Mutating a nanobody against an LppP/LprE family lipoprotein

The target was an LppP/LprE family lipoprotein from Kocuria tytonis: MARWGGTLPRPFSGGSTTDNAWDLDSADTSTYNKCAELSWITLTVKGATASSPHVVLLFHNNEYVGTTTIDSFGFEPTVVRVDTSTLDIIYHYMLTGDSNAQPSGLAHSTYTWDFRTDVLSEHGDLPPGQK

The starting nanobody, numbered sequentially along its chain, was: QVQLQESGGGLVQAGGSLRLSCAASGSVSGINETDWDRQAPGKQRELVATIDKDGNTDYADSVKGRFTISRDNAKNTVYLQMNSLKPEDTAVYYCNALVIKPNGHKWEYWGQGTQVTVSS

All structures and effects on binding described here came from computation, and none from experiment.

The first mutant combined S27L, H105Y and E108R, and it was predicted to bind better than the starting nanobody. In CDR1, Leu27 settled against target Ile70, which serine had only grazed. In CDR3, Tyr105 kept histidine's hydrogen bond to target Glu63, lost one to the backbone of target Tyr64, and reached target Trp113. Arg108 gave up glutamate's side-chain contacts with target Val119 and Ser121 but preserved the backbone pairing with the target strand at Leu120 and Glu122, while binder Trp110 gained a hydrogen bond to target Ser121. Added hydrophobic contact may explain the gain. This mutant became the template, the design on which further mutations were made.

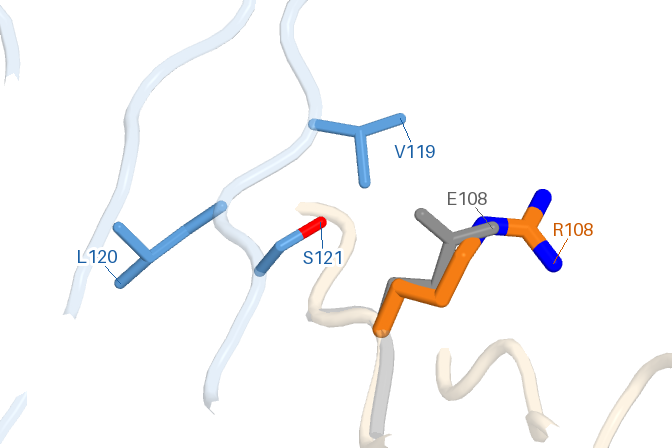
E108R is shown near target Val119, Leu120 and Ser121, with the old side chain in gray, the new one in orange and the target's residues in blue. These views use one predicted model apiece and draw its polar contacts as dashes; the text goes by what most predictions agree on, which may be fewer bonds.

With G26F, L27Y and N103S, computed binding stayed about level. Phe26 lay against target Lys131, which glycine had hardly reached. However, Tyr27 lost leucine's hold on target Ile70, and Ser103 lost asparagine's hydrogen bond to the backbone of target Val65. The gain and losses may have cancelled, and the template was kept.

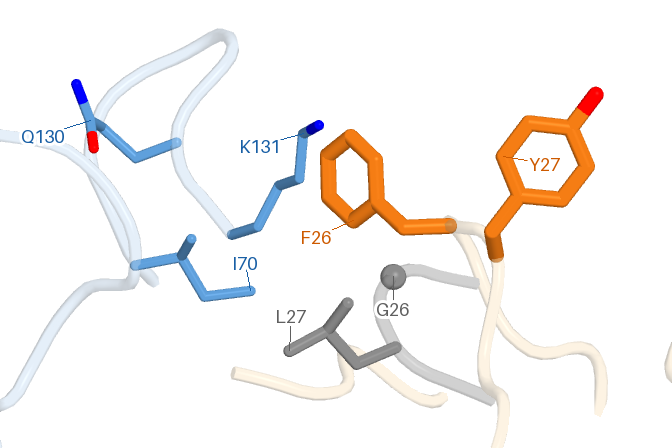
G26F and L27Y are shown with target Ile70, Gln130 and Lys131.

The predicted effect of L27S, T34M and R108K was roughly neutral. Serine at 27 again only brushed target Ile70, neither residue at 34 engaged the target, and Lys108 made the same backbone bonds as arginine. In this pose, the backbone at 108 seemed to matter more than the choice between those side chains. None of these mutations was carried forward.

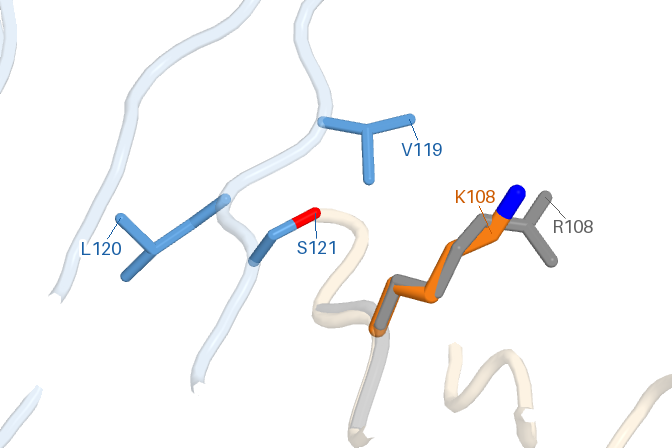
R108K appears beside target Val119, Leu120 and Ser121.

A mutant carrying N32R, L98F and Y105T was expected to be a stronger binder, and it became the new template. Position 32 made no lasting contact before or after, and Phe98 touched target Val119 less than leucine had. Thr105 met target Thr7 in place of tyrosine's partners Glu63, Val65 and Trp113. These local changes did not explain the gain, but the whole nanobody also shifted, moving its Gln1 from target Thr67, Ile70 and Lys131 to Glu122, Gly124 and Leu126. In the new pose, binder Asp35 and Asp37 formed salt bridges with target Arg116, and binder Lys101 formed one with target Glu122. That charge matching may have helped, though no single mutation could be credited.

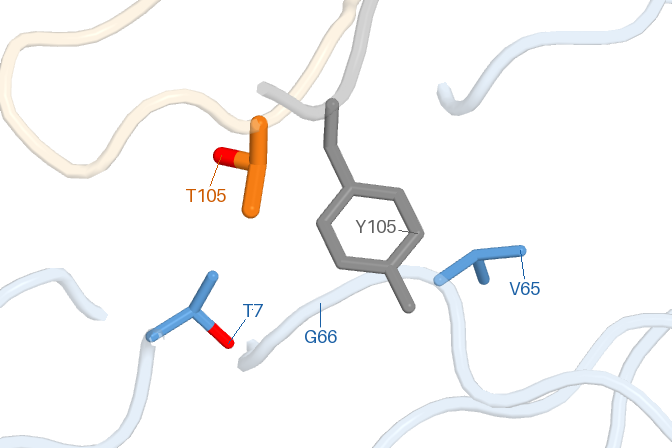
Y105T is shown near target Thr7, Val65 and Gly66, with the old binder laid onto the new pose.

Computed binding went down sharply with T105L, R108W and Y109H, so the template stood. The mutant could not be placed reliably on the target, leaving only the old contacts as clues. Binder Thr105 had touched target Thr7, Arg108 had lain along target Asp114 and Arg116 and hydrogen-bonded to Thr117, and Tyr109 had hydrogen-bonded to target Glu122. A rigid tryptophan may have suited the polar patch around position 108 less than a flexible arginine.

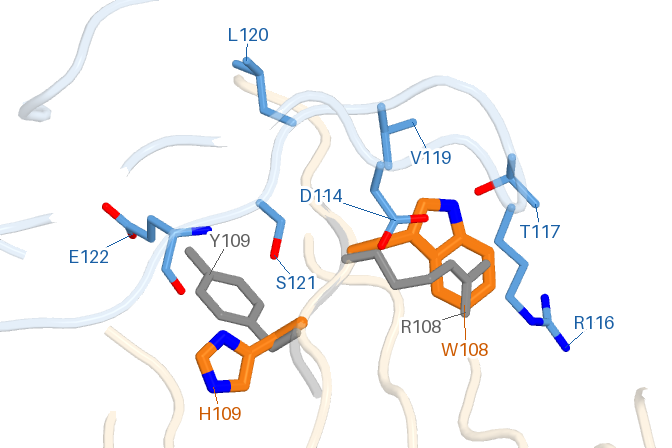
R108W and Y109H are laid onto the template's pose, near target Asp114, Arg116, Thr117 and Glu122.

Together, D35N, N96P and W107L were expected to hurt greatly and were not kept. No dependable binding mode emerged. Asn35 lacked the charge that had paired with target Arg116, and leucine offered less surface than Trp107 had spread over target Tyr111, Leu120, Ser121 and Glu122. Binder Asn96 had only skimmed target Arg116, but proline there could have distorted the base of CDR3.

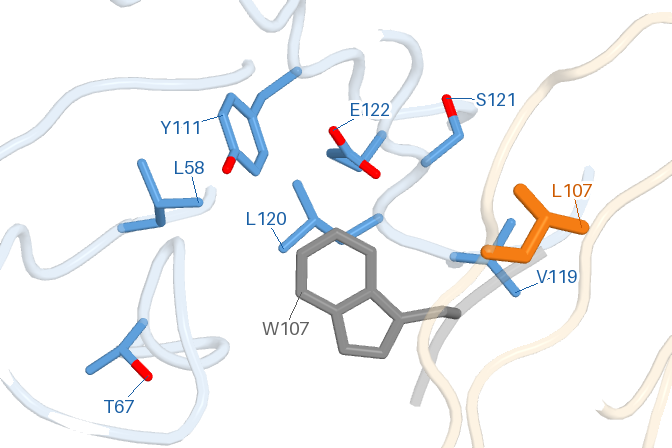
W107L is shown among target residues including Tyr111, Leu120, Ser121 and Glu122.

The N103R, K106R and Y109R mutant was predicted to bind far worse than the template, and its position on the target was uncertain. Binder Asn103 had sat lightly by target Thr7, Thr67 and Ile70, while Lys106 had rested on target Val119 and paired with the backbone of Leu120. Arginine at 109 might in principle have attracted target Glu122, but it removed the ring and hydroxyl that had already engaged that residue.

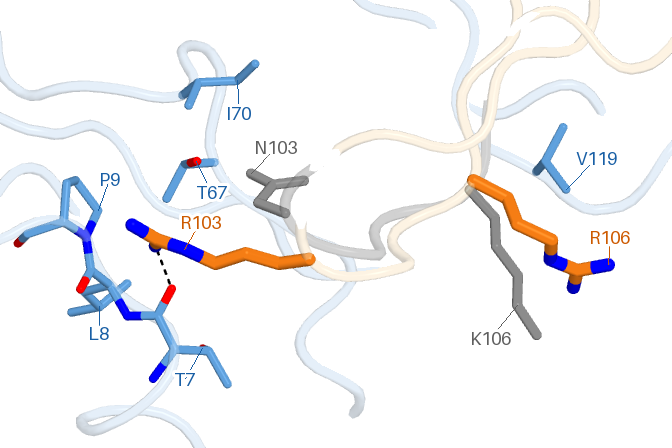
N103R and K106R are drawn with nearby target residues, including Thr7, Thr67, Ile70 and Val119.

For F98L, R108G and Y109T, the predicted effect was strongly negative, and the mutant was set aside without a trustworthy pose. Phe98 had made only slight contact with target Val119. Glycine at 108 removed the side chain that met target Asp114 and Arg116 and may have loosened the paired backbone, while threonine at 109 was probably too short to replace tyrosine against target Glu122.

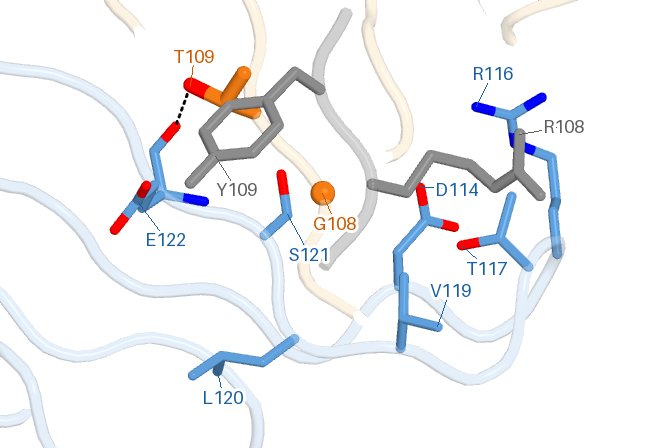
R108G and Y109T are shown along target Asp114, Arg116, Thr117 and Val119 through Glu122.

Introducing D35W, K101H and R108Q gave what was expected to be a much weaker binder than the template. Its contacts could not be assigned. Trp35 could not reproduce the salt bridge to target Arg116, and a short, mostly neutral His101 was unlikely to keep the one to target Glu122. Those losses could account for the drop, whatever glutamine did at 108.

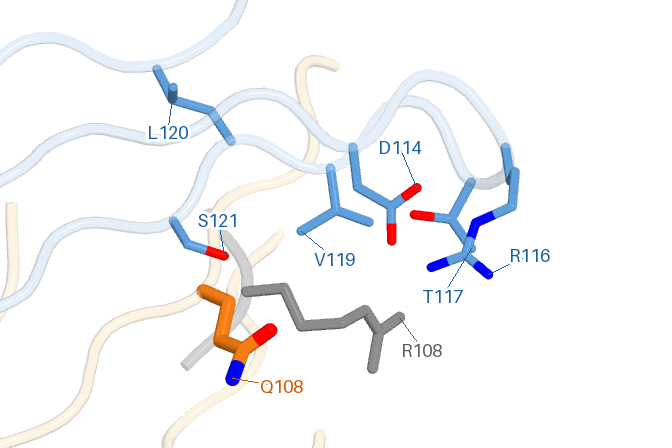
R108Q appears with target Asp114, Arg116, Thr117 and Val119 through Ser121.

The mutations N96K, K101L and W107Y sent computed binding far down and were discarded. With no settled pose, the reasons remained tentative. Leu101 might still have suited target Ile70 but had no charge for target Glu122. Tyr107 offered the target strand a smaller ring than tryptophan, and Lys96 put a positive charge at a position close to target Arg116.

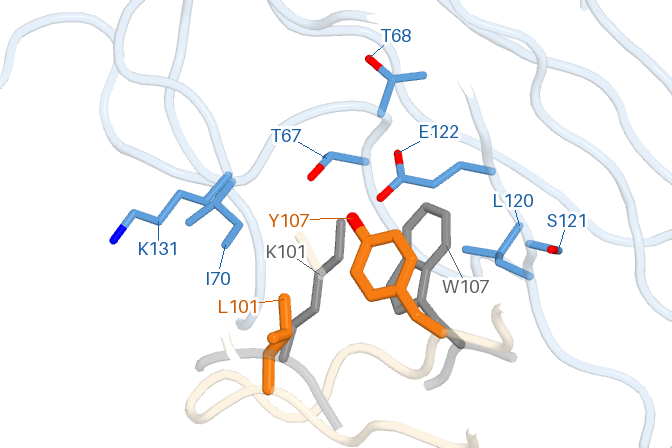
W107Y and K101L are laid onto the template's pose, near target Ile70, Leu120, Ser121 and Glu122.

With N96E, K101R and Y109V, the nanobody was predicted to bind much worse, and the template remained. The mutant docked in a different way, with Glu96 forming a salt bridge to target Arg10. Neither Arg101 nor Val109 held a stable contact, whereas lysine and tyrosine had both engaged target Glu122. The new salt bridge apparently did not make up for the arrangement that was lost.

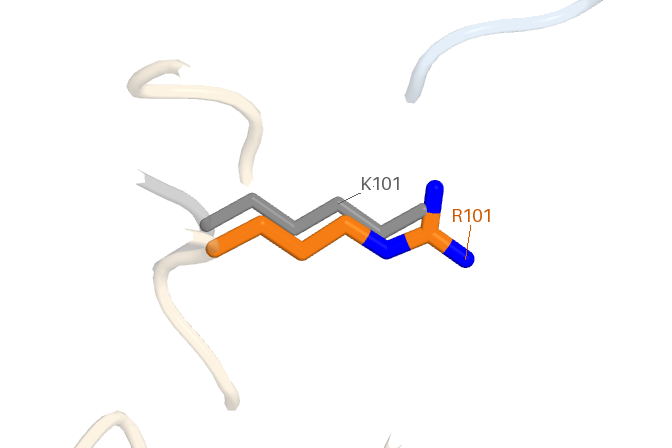
K101R is shown with the old binder laid onto the new pose and no target residue close enough to draw.

The combination of D35Y, N103Y and K106L had a large negative predicted effect and was not adopted. No clear placement was found. Tyr35 removed an acidic partner of target Arg116, and Tyr103 added bulk where asparagine had made only glancing contact. Leucine at 106 could in principle have kept both the contact with target Val119 and the backbone bond to Leu120, so its share was unclear.

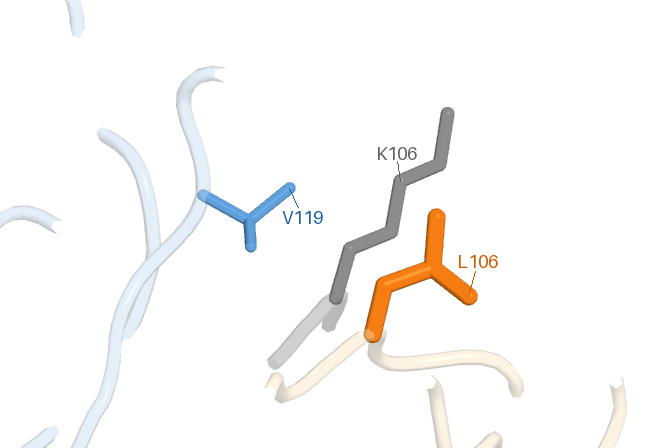
K106L is laid onto the template's pose beside target Val119.

Relative to the template, K101A, T105Y and R108K were expected to hurt badly. Ala101 lost target Ile70 and Glu122, and Lys108 paired with the target strand but let go of Asp114, Arg116 and Thr117. The pose shifted and earlier contacts returned, with Tyr105 on target Val65 and Trp113 and Leu27 on target Ile70, while binder Gln1 left target Gly124 and Leu126. R108K had been part of a neutral mutant before, which suggested that its cost, if any, depended on the pose and the accompanying mutations.

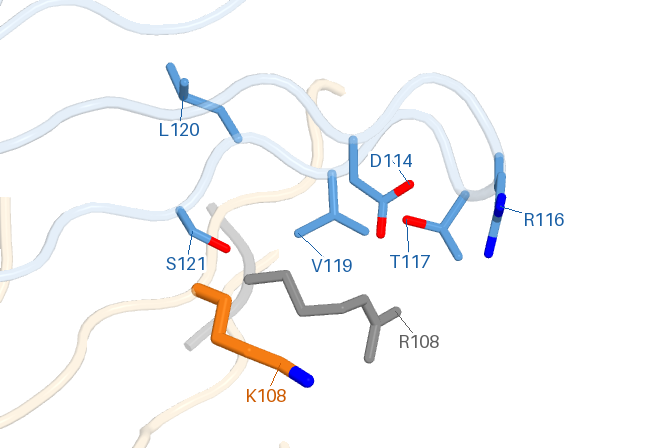
R108K is shown against target Asp114, Arg116, Thr117 and Val119 through Ser121.

The mutant with V28T, K101L and T105Y was expected to be a far weaker binder and was dropped. It could not be positioned with any certainty. Binder Val28 had made no lasting contact, so suspicion fell on the loss of the Lys101 salt bridge to target Glu122 and on the larger residue beside target Thr7. Tyr105 had been accommodated in the earlier pose but may have fitted the shifted one poorly.

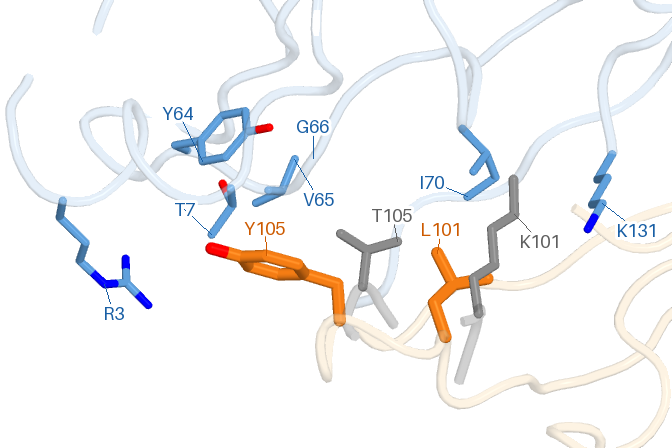
T105Y and K101L are drawn with target residues including Thr7, Val65 and Ile70.

Computed binding fell steeply with D35A, N96Y and R108N, leaving the template in place. Asn108 retained the backbone bonds to the target strand and hydrogen-bonded to target Asp114 and Thr117, so it looked a reasonable substitute. Neither Ala35 nor Tyr96 engaged target Arg116, however, and binder Arg45 now brought a like charge near it. Binder Lys106 also lost its backbone bond to target Leu120, and Trp110 no longer rested on target Asp114. Poorer charge matching around target Arg116 was a plausible cause.

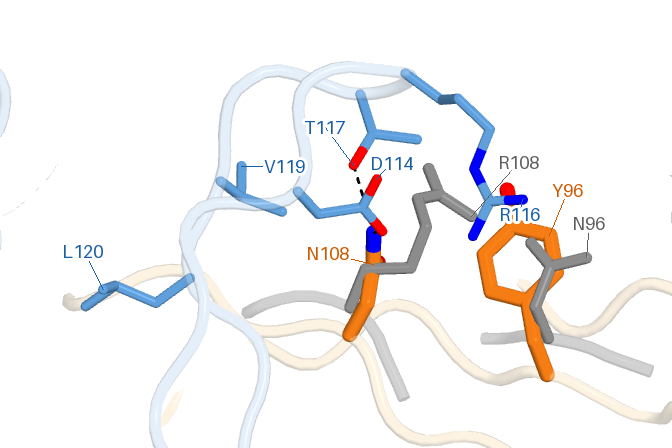
R108N and N96Y appear near target Asp114, Arg116, Thr117, Val119 and Leu120.

A nanobody bearing N103R, K106R and R108K was predicted to bind far worse than the template, with no reliable pose. The swaps at 106 and 108 conserved charge but changed the shape and hydrogen-bonding groups of side chains that had met target Val119, Asp114 and Arg116. Arg103 may also have crowded the surface near target Thr7 and Ile70. The old contacts could not distinguish these explanations.

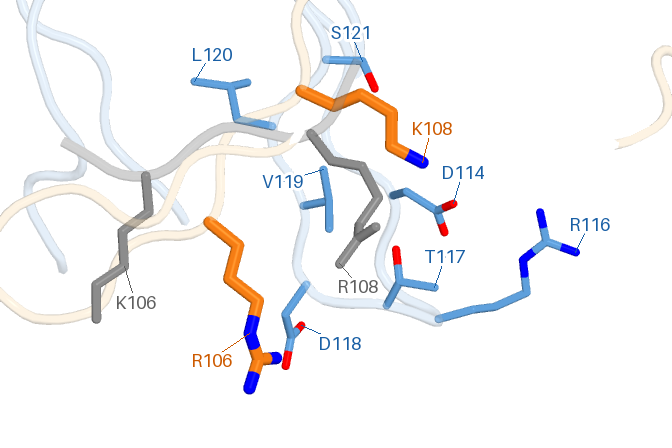
R108K and K106R are shown beside target Asp114 and Arg116 through Ser121.

The predicted effect of D35S, K101R and Y109V was strongly negative, and they were not retained. Arg101 kept the contact with target Ile70 and the salt bridge to Glu122, adding a hydrogen bond to the backbone of target Thr67. Yet Ser35 lost target Arg116, and Val109 scarcely reached target Glu122. As the pose shifted, binder Asp37 also lost its salt bridge, Thr105 left target Thr7, and Gln1 moved toward target Thr68 and Ile70. Preserving the charge pair at 101 was evidently not enough.

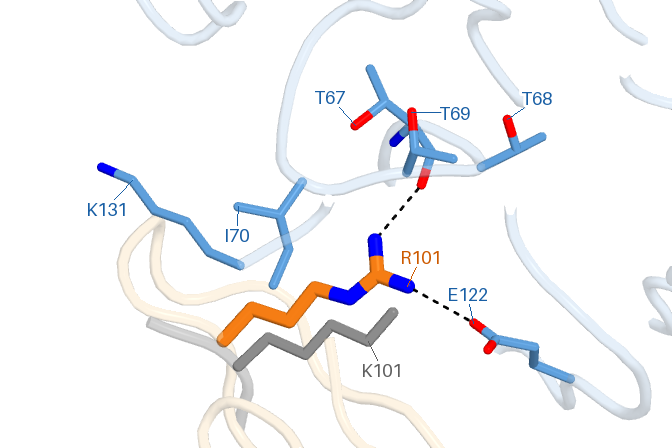
K101R is shown with target Thr67 through Ile70, Glu122 and Lys131.

The best design overall was the fourth mutant, which differed from the start by S27L, N32R, L98F, H105T and E108R. It was predicted to bind far better than the starting nanobody, and its interface was modelled with confidence.

Its sequence was: QVQLQESGGGLVQAGGSLRLSCAASGLVSGIRETDWDRQAPGKQRELVATIDKDGNTDYADSVKGRFTISRDNAKNTVYLQMNSLKPEDTAVYYCNAFVIKPNGTKWRYWGQGTQVTVSS

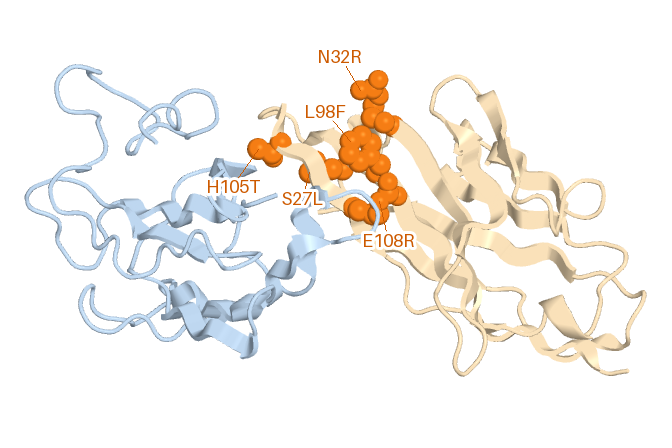
The whole final complex is shown with the target in pale blue, the binder in pale orange and the side chains that differ from the start as orange spheres.

The predictions favored a binder whose CDR3 backbone, at positions 106 and 108, hydrogen-bonded to the target strand around Leu120 and Ser121. Large side chains surrounded that pairing: Trp107 covered target Tyr111 and the strand, Arg108 reached target Asp114 and Thr117, Tyr109 offered a ring and a hydroxyl to target Glu122, and Trp110 met target Asp114 and Arg116. They also favored matched charges, with acidic binder residues at 35 and 37 for target Arg116, and a long basic residue at 101 that could lie against target Ile70 and pair with Glu122. At the edges, the preferred pose set a small Thr105 by target Thr7 and Gln1 by target Gly124 and Leu126.

The changes to avoid, according to the predictions, were removing the charge at binder position 35 or 101, shrinking Trp107, and replacing Tyr109. Even mutants with conservative swaps at 101, 106 or 108 fared poorly once the pose had shifted. Because every mutant carried several mutations, these preferences were inferred from combinations, and they supported keeping the backbone pairing, aromatic cover and salt bridges together.